# Side-chain swaps in an antibody Fv modelled against a UPF0102 protein

The target was the UPF0102 protein H8F24_15445 from Synechococcales, possibly a single domain of it. All structures and binding outcomes here were computed, and none came from an assay.

Target: MGLHRRCKASTRERGQGAEDWAALLLQRHGWTVLARNWWCRWGELDLVLAKPRRLLLVEVKARGRSGRDGGGVAAFGVIKRRRLARAWACWLAAHPHLGDRPVEVVLALVPLPVGLDAVRWLRIEAGLG

Starting Fv: VH: QVQLQESGPGLVKPSETLSLTCSVSGGSISNALLTWIRQPPGKGLEWVGYIHQGKLIAYNPSLKSRITISVAPSKNHFSLELTSMTAADTAVYYCARTRWNPNNIRTYWGQGTLVTVSS VL: DIVMTQSPVSLPVTPGEPASISCNSSQSFLNSDILRGLDWYLQKPGQSPKLMIYLISKRAFGVPDRFSGSGSGTDFTLKISRVEAEDVGVYYCMQTLGIHDTFGPGTRVDIK

Here is the predicted structure of the unmutated complex.
């Protein structure tokens, strides 16, 4: 905890900053945040948001430099999608009133440093199924 | 009813730092988007920057190195500092507060304060 | 950054007639069903700006239903179905799609 916090920002702190920005932008656009960093034994959901008849599952990635490790769809592979699907099922089991709303999955690519450049939004049409 | 009031000097010398404060009454600055906008005389609106939750800060890229926006939650104020003032910075400066709820958005503006940069 | 333009620059109007103002962005709002960050403000003479339309098409509190907004992609429109004398002023569009907000240059609406 203490040693890695001597840097300007740790990987977790940069991830939280990116998540805060994604949440702000979505709220400015009429979305209500239902959950942040929600977890169960199967995985974690970064952001769950709602409009009256829609749910949005947003995974947030902070990106400093692009490449194999920072590429959009490449960072959202089959294993990650499977883990999200399991966590989503857990979330829905905990929130049964919401199970009949369609859900869309979006990847938010937040460039580092946060607050400088535009967020890139990628819809994952084949995402969780 | 939410009201905003800008305060600060009306006259600033070239190269000096402008410091403006926005006082907010009738509503908290917590969980609100707090914005500075300016308007040069006879010209259009220019976004200066905003702060949200005391930590999410964005600045106009053309001014970024000269801007600081901060909050004083105990006084329900937020502030703008703009360094190295030039004649191009002469403008009416507005503060604004925006809140969202599930059904609507409300934005309140101050009356604006003219800042003139003159030797 | 996203650059906003508006047309016309000046719009003389006759009370009771319709008016239409265009706003264009340098980048498409490709995710317009998720992100709808286009707002319209009116600045009446001698006053601060007032939010009229947000999220492309929603009227702000207290705004009459003669005002409507629409658009998608790069092209957005504010319409006044029947102009009244109190509608005089400068109309600005503003994008909030990215982290940085950008105003259009404004359209002046005046009575002929």
């Amino acid at each position: 905890m203490g040693l890695h916090r001597r840097c300007k920002a740790s990987t977790r702190e940069r991830g939280q900053g990116a998540e805060d920005w994604a949440a702000l932008l979505l709220q400015r656009h009429g979305w209500t945040v239902l959950a942040r960093n929600w977890w169960c034994r199967w995985g974690e959901l970064d952001l769950v948001l709602a409009k009256p008849r829609r749910l949005l599952l947003v995974e947030v990635k902070a990106r400093g430099r692009s490449g194999r490790d920072g590429g959009g769809v490449a960072a959202f592979g089959v294993i990650k999608r499977r883990r999200l699907a399991r966590a989503w099922a857990c979330w829905l089991a905990a929130h049964p009133h919401l199970g009949d709303r369609p859900v869309e999955v979006v990847l938010a690519l937040v460039p580092l440093p946060v607050g400088l450049d535009a967020v890139r939004w990628l819809r994952i049409e084949a995402g969780l199924g | 009813q939410v009201q905003l009031q800008e305060s600060g000097p009306g006259l600033v010398k070239p190269s000096e730092t402008l410091s403006l404060t926005c006082s907010v009454s009738g509503g908290s600055i917590s969980n609100a988007l707090l914005t500075w906008i300016r308007q040069p005389p006879g010209k259009g609106l220019e976004w200066v920057g905003y702060i949200h939750q005391g930590k999410l800060i964005a600045y106009n890229p053309s001014l970024k190195s000269r801007i600081t926006i901060s909050v004083a939650p105990s006084k329900n104020h937020f502030s703008l500092e703009l360094t190295s003032m030039t004649a191009a910075d002469t403008a009416v400066y507005y503060c604004a507060r925006t809140r969202w709820n599930p059904n609507n958005i409300r934005t309140y503006w101050g009356q604006g304060t003219l800042v003139t940069v003159s030797s | 950054d996203i650059v906003m333009t508006q047309s016309p620059v000046s719009l003389p109007v006759t009370p009771g007639e319709p008016a239409s103002i265009s706003c264009n962005s340098s980048q498409s709002f490709l995710n317009s069903d998720i992100l709808r960050g286009l707002d319209w403000y009116l600045q009446k003479p001698g006053q601060s700006p007032k939010l009229m339309i947000y999220l492309i098409s929603k009227r702000a509190f207290g705004v009459p239903d003669r005002f409507s907004g629409s658009g998608s992609g790069t092209d957005f429109t504010l319409k006044i179905s029947r102009v009244e004398a109190e509608d005089v002023g400068v109309y600005y569009c503003m994008q909030t799609l990215g982290i940085h907000d950008t105003f259009g240059p404004g359209t002046r609406v005046d009575i002929k």

Binder residues carry H: or L: for the heavy or light chain and are numbered sequentially along each. Target residues have no prefix.

In the starting design, the heavy chain lay against a target helix, packing on Asp20, Trp21, Leu24 and Arg28. CDR-L1 reached from His29 and Trp31 across to the strand residues Arg54, Leu56, Trp121 and Arg123. CDR-L3 met Trp21, Arg28, His29 and Gly115. Each step was made on the current lead, initially this design, and compared with it.

## Step 1: H:Y50N

H:Tyr50, in CDR-H2, packed on Trp21. With asparagine there, the design scored far below the start and had no reliable pose. The small polar side chain probably could not replace the ring's cover of the tryptophan.

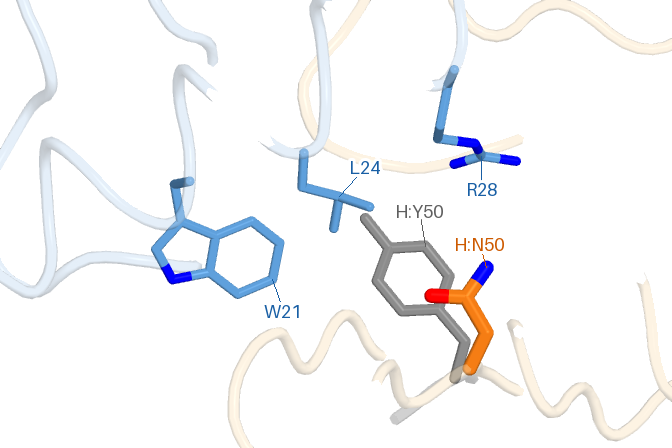
H:Y50N overlaid on the earlier pose, with the old side chain gray, the new one orange, and target Trp21, Leu24 and Arg28 blue. Only one of the repeated predictions is pictured each time, with dashes for its possible hydrogen bonds; the text follows the consensus of the predictions, so the two can differ.

## Step 2: H:H52Y/L:S32L

H:His52 in CDR-H2 rested on Leu24, while L:Ser32 in CDR-L1 had no stable contact. Predicted affinity increased, and this became the current lead. The tyrosine kept Leu24 and the leucine packed on Arg123, although L:Asp33 lost its salt bridge to that arginine. Added nonpolar surface from either swap may have helped.

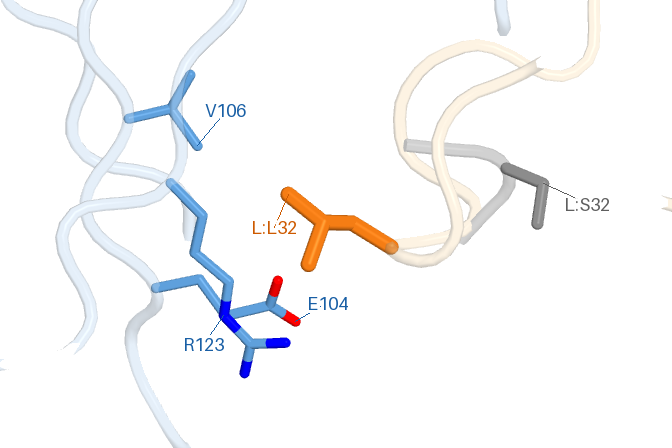
L:S32L near Glu104, Val106 and Arg123, with the old binder overlaid on the new pose.

## Step 3: H:Y52W/H:I105Y

H:Tyr52 packed on Leu24, and H:Ile105 in CDR-H3 grazed Arg28. The pair was predicted to be neutral and was not kept. Both larger side chains repeated the old contacts. Hydrogen bonds appeared from H:Trp100 to the Gln27 backbone and between L:Arg36 and His29, without evident benefit.

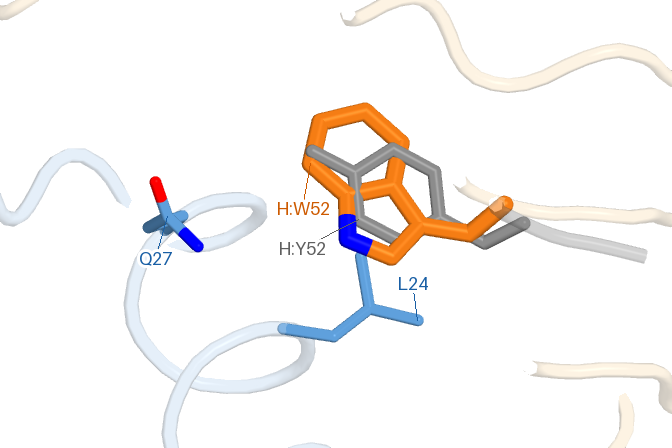
H:Y52W beside Leu24 and Gln27.

## Step 4: H:A58F/H:W100V

H:Ala58 sat against Trp21, and H:Trp100 in CDR-H3 covered Leu24, Gln27 and Arg28. The variant was predicted to bind far worse. Phenylalanine added Val114 and Gly115 contacts, but valine missed Arg28. The pose shifted, costing the backbone hydrogen bonds of L:Gly37 and L:Thr96 with His29. Crowding at H:58 or lost cover at H:100 could have been responsible.

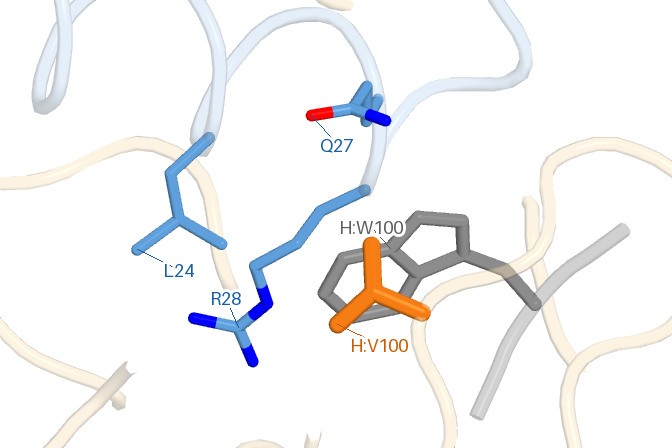
H:W100V with Leu24, Gln27 and Arg28.

## Step 5: H:W100F

H:Trp100, spanning Leu24, Gln27 and Arg28, was now changed alone. The design scored above the current lead and replaced it. Phenylalanine retained those contacts, while H:Tyr50 gained packing on Leu24 and H:Ile105 on Arg28. The smaller ring perhaps let its neighbours settle closer to the helix.

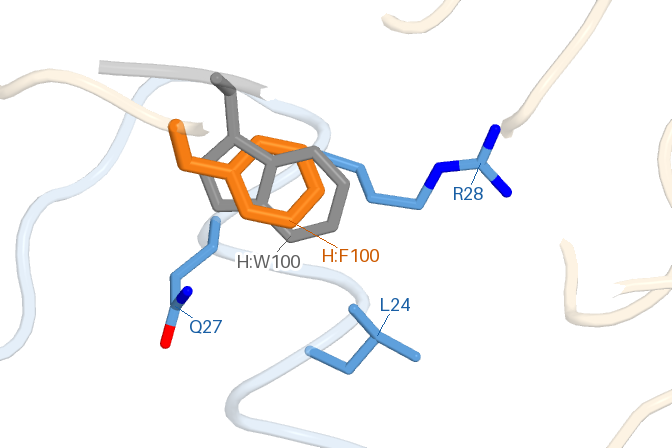
H:W100F with Leu24, Gln27 and Arg28.

## Step 6: H:P102G/L:N31I

H:Pro102 in CDR-H3 only brushed Thr32, and L:Asn31 in CDR-L1 had no lasting partner. The swaps were predicted to be beneficial and were carried forward. Isoleucine packed on Trp121, and glycine lay loosely by Gly30, Trp31 and Thr32. Hydrophobic contact with the indole was a plausible cause, but so was a more flexible loop.

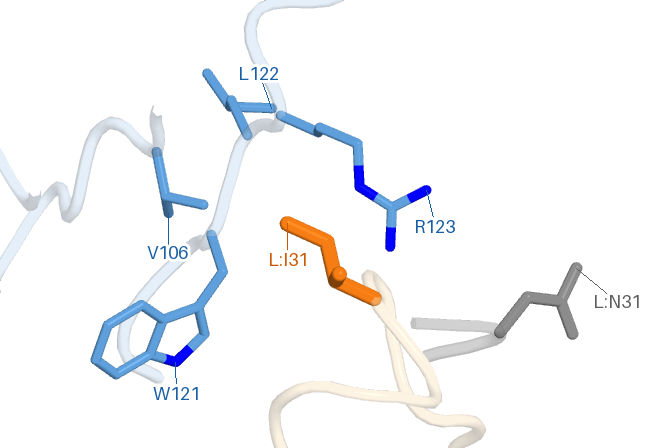
L:N31I near Val106, Trp121 and Arg123, with the old binder overlaid on the new pose.

## Step 7: H:A58G/L:I34L

H:Ala58 now touched Trp21 only lightly. L:Ile34 made a backbone hydrogen bond with Trp31 and packed on Trp31, Leu56 and Val106. Predicted affinity decreased. Leucine kept all of this and added Trp121, glycine stayed marginal, and H:Tyr50 left Leu24. These contacts did not clearly explain the decline.

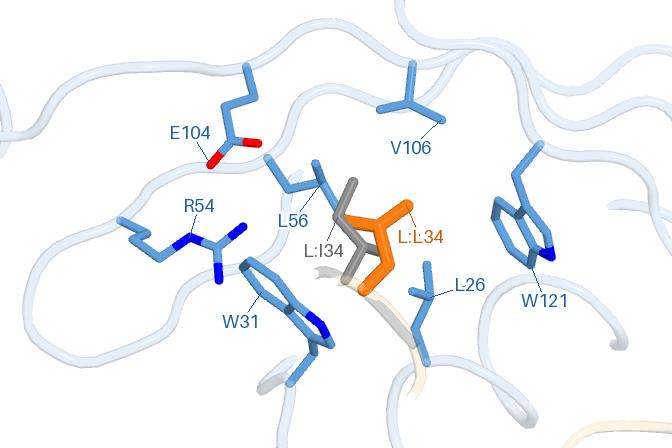
L:I34L among Trp31, Leu56, Val106 and Trp121.

## Step 8: L:D33G

L:Asp33 held Arg54 through a salt bridge and a backbone hydrogen bond. This single swap was predicted to be strongly deleterious. Glycine made no consistent contact, and the Fv took a different pose. The aspartate had probably anchored CDR-L1, though glycine may also have loosened the loop.

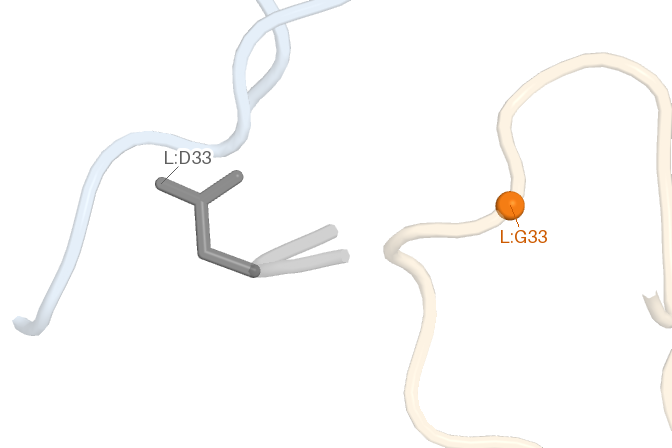
The L:D33G site without target residues, with the old binder overlaid on the new pose.

## Step 9: H:Y50N/H:I57A

H:Tyr50 packed on Trp21 and Leu24, while H:Ile57 skimmed Trp21. The variant scored below the current lead. Asparagine merely grazed Arg28, and alanine lay weakly against Val114 and Gly115. CDR-L3 gained contacts with His29 and Leu116, but the salt bridge from H:Lys55 to Asp20 disappeared. As in step 1, removing the ring was a likely cost.

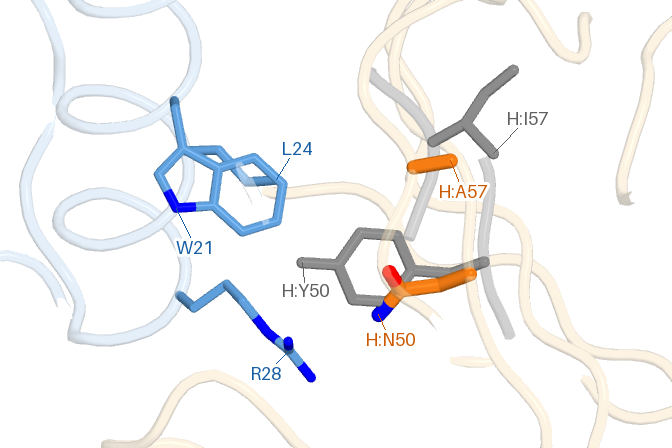
H:Y50N/H:I57A with Trp21, Leu24 and Arg28.

## Step 10: H:Y52R/H:A58V

H:Tyr52 lay on Leu24, and H:Ala58 at the edge of Trp21. Predicted affinity decreased sharply, and no dependable pose emerged. A charged group facing leucine may have been a poor match, or the branched valine may have lacked room.

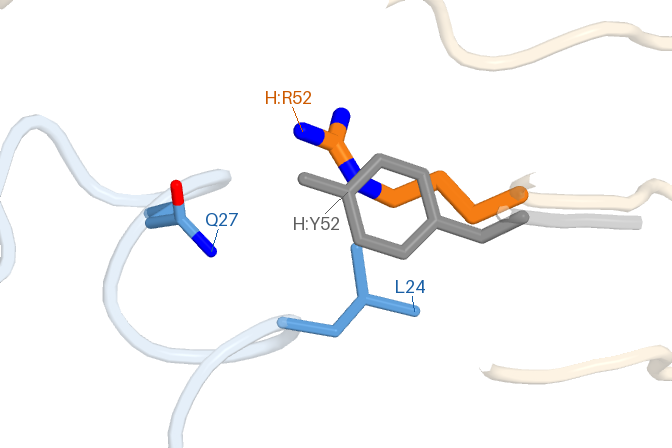
H:Y52R overlaid on the earlier pose, near Leu24 and Gln27.

## Step 11: H:N103E/L:R36D

H:Asn103 in CDR-H3 had faint contacts with Gly30, Lys51 and Pro52, as did L:Arg36 in CDR-L1 with His29. The variant was predicted to bind better and became the current lead. Glutamate packed on Gly30 and Lys51, forming a backbone-to-backbone hydrogen bond with the former and a salt bridge with the latter. Aspartate lightly touched His29 and Lys51, and H:Tyr50 lost Leu24. Both swaps made the surface near Lys51 more negative, which probably suited the lysine.

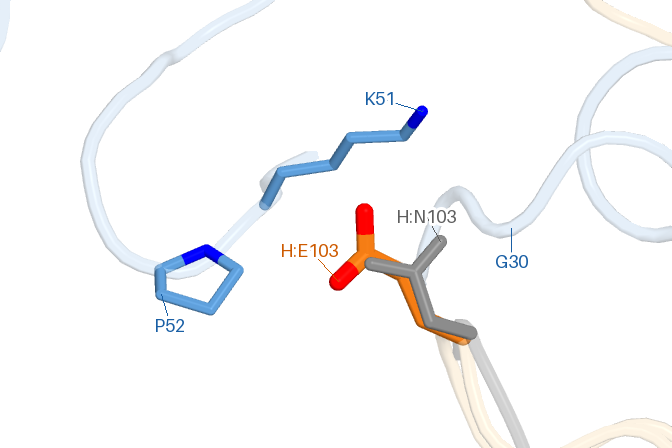
H:N103E with Gly30, Lys51 and Pro52.

## Step 12: H:Y52F/L:L55R

H:Tyr52 packed on Leu24, and L:Leu55 in CDR-L2 on His29. The design scored level with the current lead, which stayed. Phenylalanine kept Leu24, suggesting that the hydroxyl was dispensable. Arginine packed on His29 and Gly30 and hydrogen-bonded to the His29 backbone, but brought positive charge close to Lys51, whose salt bridge with H:Glu103 was lost. Gains and losses may have cancelled.

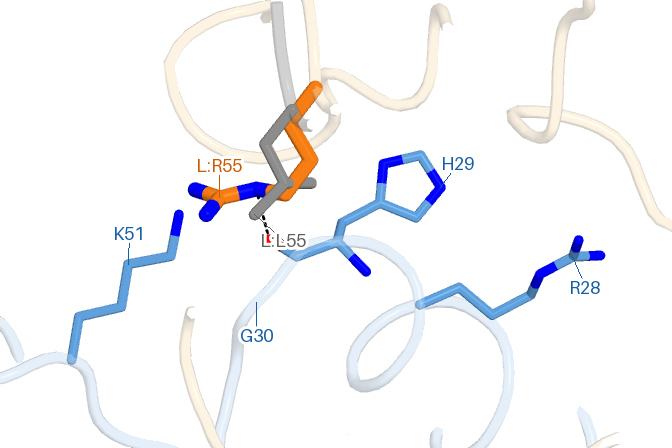
L:L55R with Arg28, His29, Gly30 and Lys51.

## Step 13: H:Y52Q/L:I31D

H:Tyr52 covered Leu24, and L:Ile31 covered Trp121. Together the swaps were predicted to be highly deleterious. Glutamine scarcely reached Leu24, aspartate found no stable partner, and H:Leu33 also came off Leu24. Polar groups at these hydrophobic sites probably cost packing, in unknown shares.

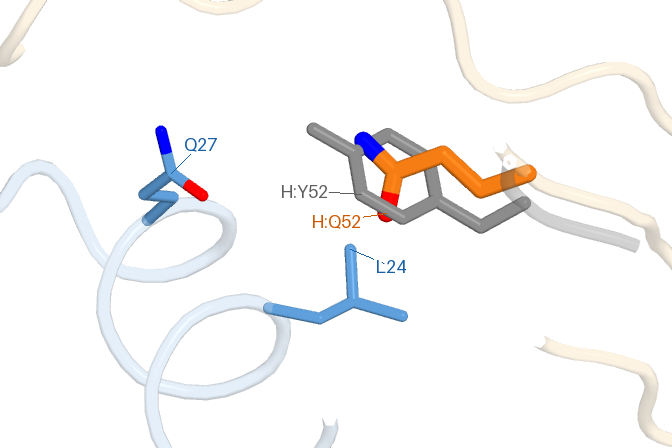
H:Y52Q beside Leu24 and Gln27.

## Step 14: H:Y52W/L:T96D

H:Tyr52 contacted Leu24. L:Thr96 in CDR-L3 packed on Arg28 and shared a backbone hydrogen bond with His29. The variant scored far below the current lead, and its pose could not be placed with confidence. Because tryptophan had been tolerated in step 3, on an earlier design, suspicion fell on the aspartate, whose charge might have been costly to bury even near an arginine.

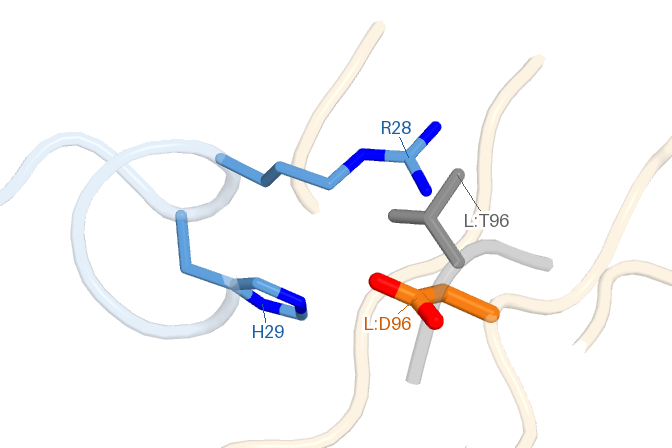
L:T96D overlaid on the earlier pose, near Arg28 and His29.

## Step 15: L:L55H/L:L97Y

L:Leu55 packed on His29, which L:Leu97 in CDR-L3 only brushed. Predicted affinity was essentially unchanged, and neither swap was kept. Histidine retained His29 and hydrogen-bonded to the Arg28 backbone, while tyrosine skimmed Leu25, His29 and Trp121. L:Leu35 gained Leu25 and Leu26, but L:Leu32 left Arg123, so the changes apparently balanced.

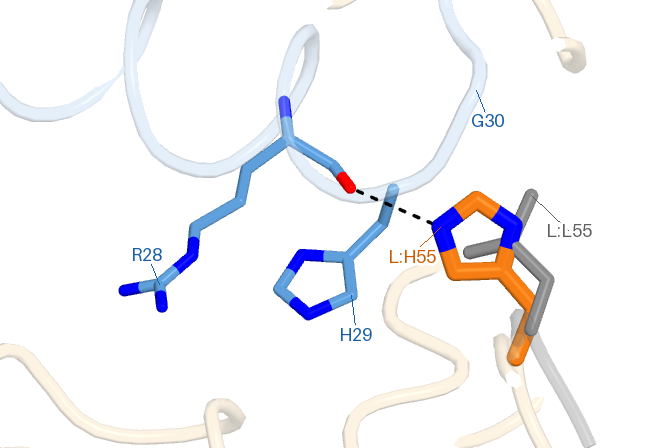
L:L55H with Arg28, His29 and Gly30.

## Step 16: H:Y50E/L:S32 restored by L32S

H:Tyr50 packed on Trp21, and L:Leu32 on Arg123. With H:Y50E/L:L32S, the design was predicted to bind worse and was set aside. Glutamate formed a salt bridge with Arg28 but left Trp21, and serine had no lasting contact. H:Leu33 also lost Leu24. The new ion pair seemingly did not repay the lost packing.

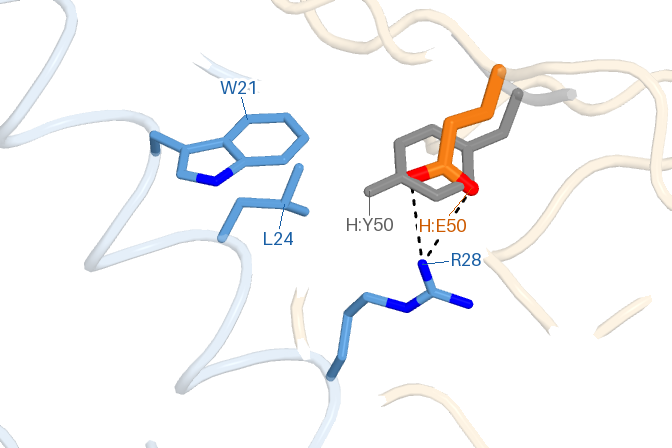
H:Y50E with Trp21, Leu24 and Arg28.

## The final design and what the target favors

The best design came from step 11 and carried H:H52Y/H:W100F/H:P102G/H:N103E/L:N31I/L:S32L/L:R36D. It scored far above the start, with a confidently predicted interface.

Final Fv: VH: QVQLQESGPGLVKPSETLSLTCSVSGGSISNALLTWIRQPPGKGLEWVGYIYQGKLIAYNPSLKSRITISVAPSKNHFSLELTSMTAADTAVYYCARTRFNGENIRTYWGQGTLVTVSS VL: DIVMTQSPVSLPVTPGEPASISCNSSQSFLILDILDGLDWYLQKPGQSPKLMIYLISKRAFGVPDRFSGSGSGTDFTLKISRVEAEDVGVYYCMQTLGIHDTFGPGTRVDIK

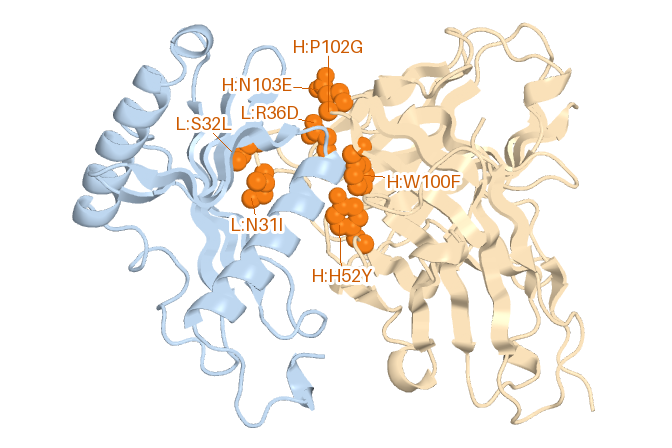
The final complex, with the target pale blue, the binder pale orange, and side chains that differ from the start as orange spheres.

The predictions favor aromatic cover of the target helix: tyrosine at H:50 on Trp21, a ring at H:52 on Leu24, and phenylalanine at H:100 across Leu24, Gln27 and Arg28. They also favor a hydrophobic CDR-L1, with L:Ile31 and L:Leu35 on Trp121, L:Ile34 on Trp31 and Leu56, and perhaps L:Leu32 on Arg123.

Acidic side chains suit the nearby basic residues, most clearly L:Asp33 at Arg54 and probably H:Glu103 at Lys51. The salt bridges from H:Lys55 to Asp20 and L:Asp101 to Arg28 were present in the final model but never tested directly. L:55 tolerated varied side chains against His29.

The predictions argue against removing the H:50 ring or the L:33 aspartate. On the weaker evidence of paired swaps, they also discourage nonaromatic polar residues at H:52, aspartate at L:31 or L:96, valine at H:100, and replacing H:Ala58.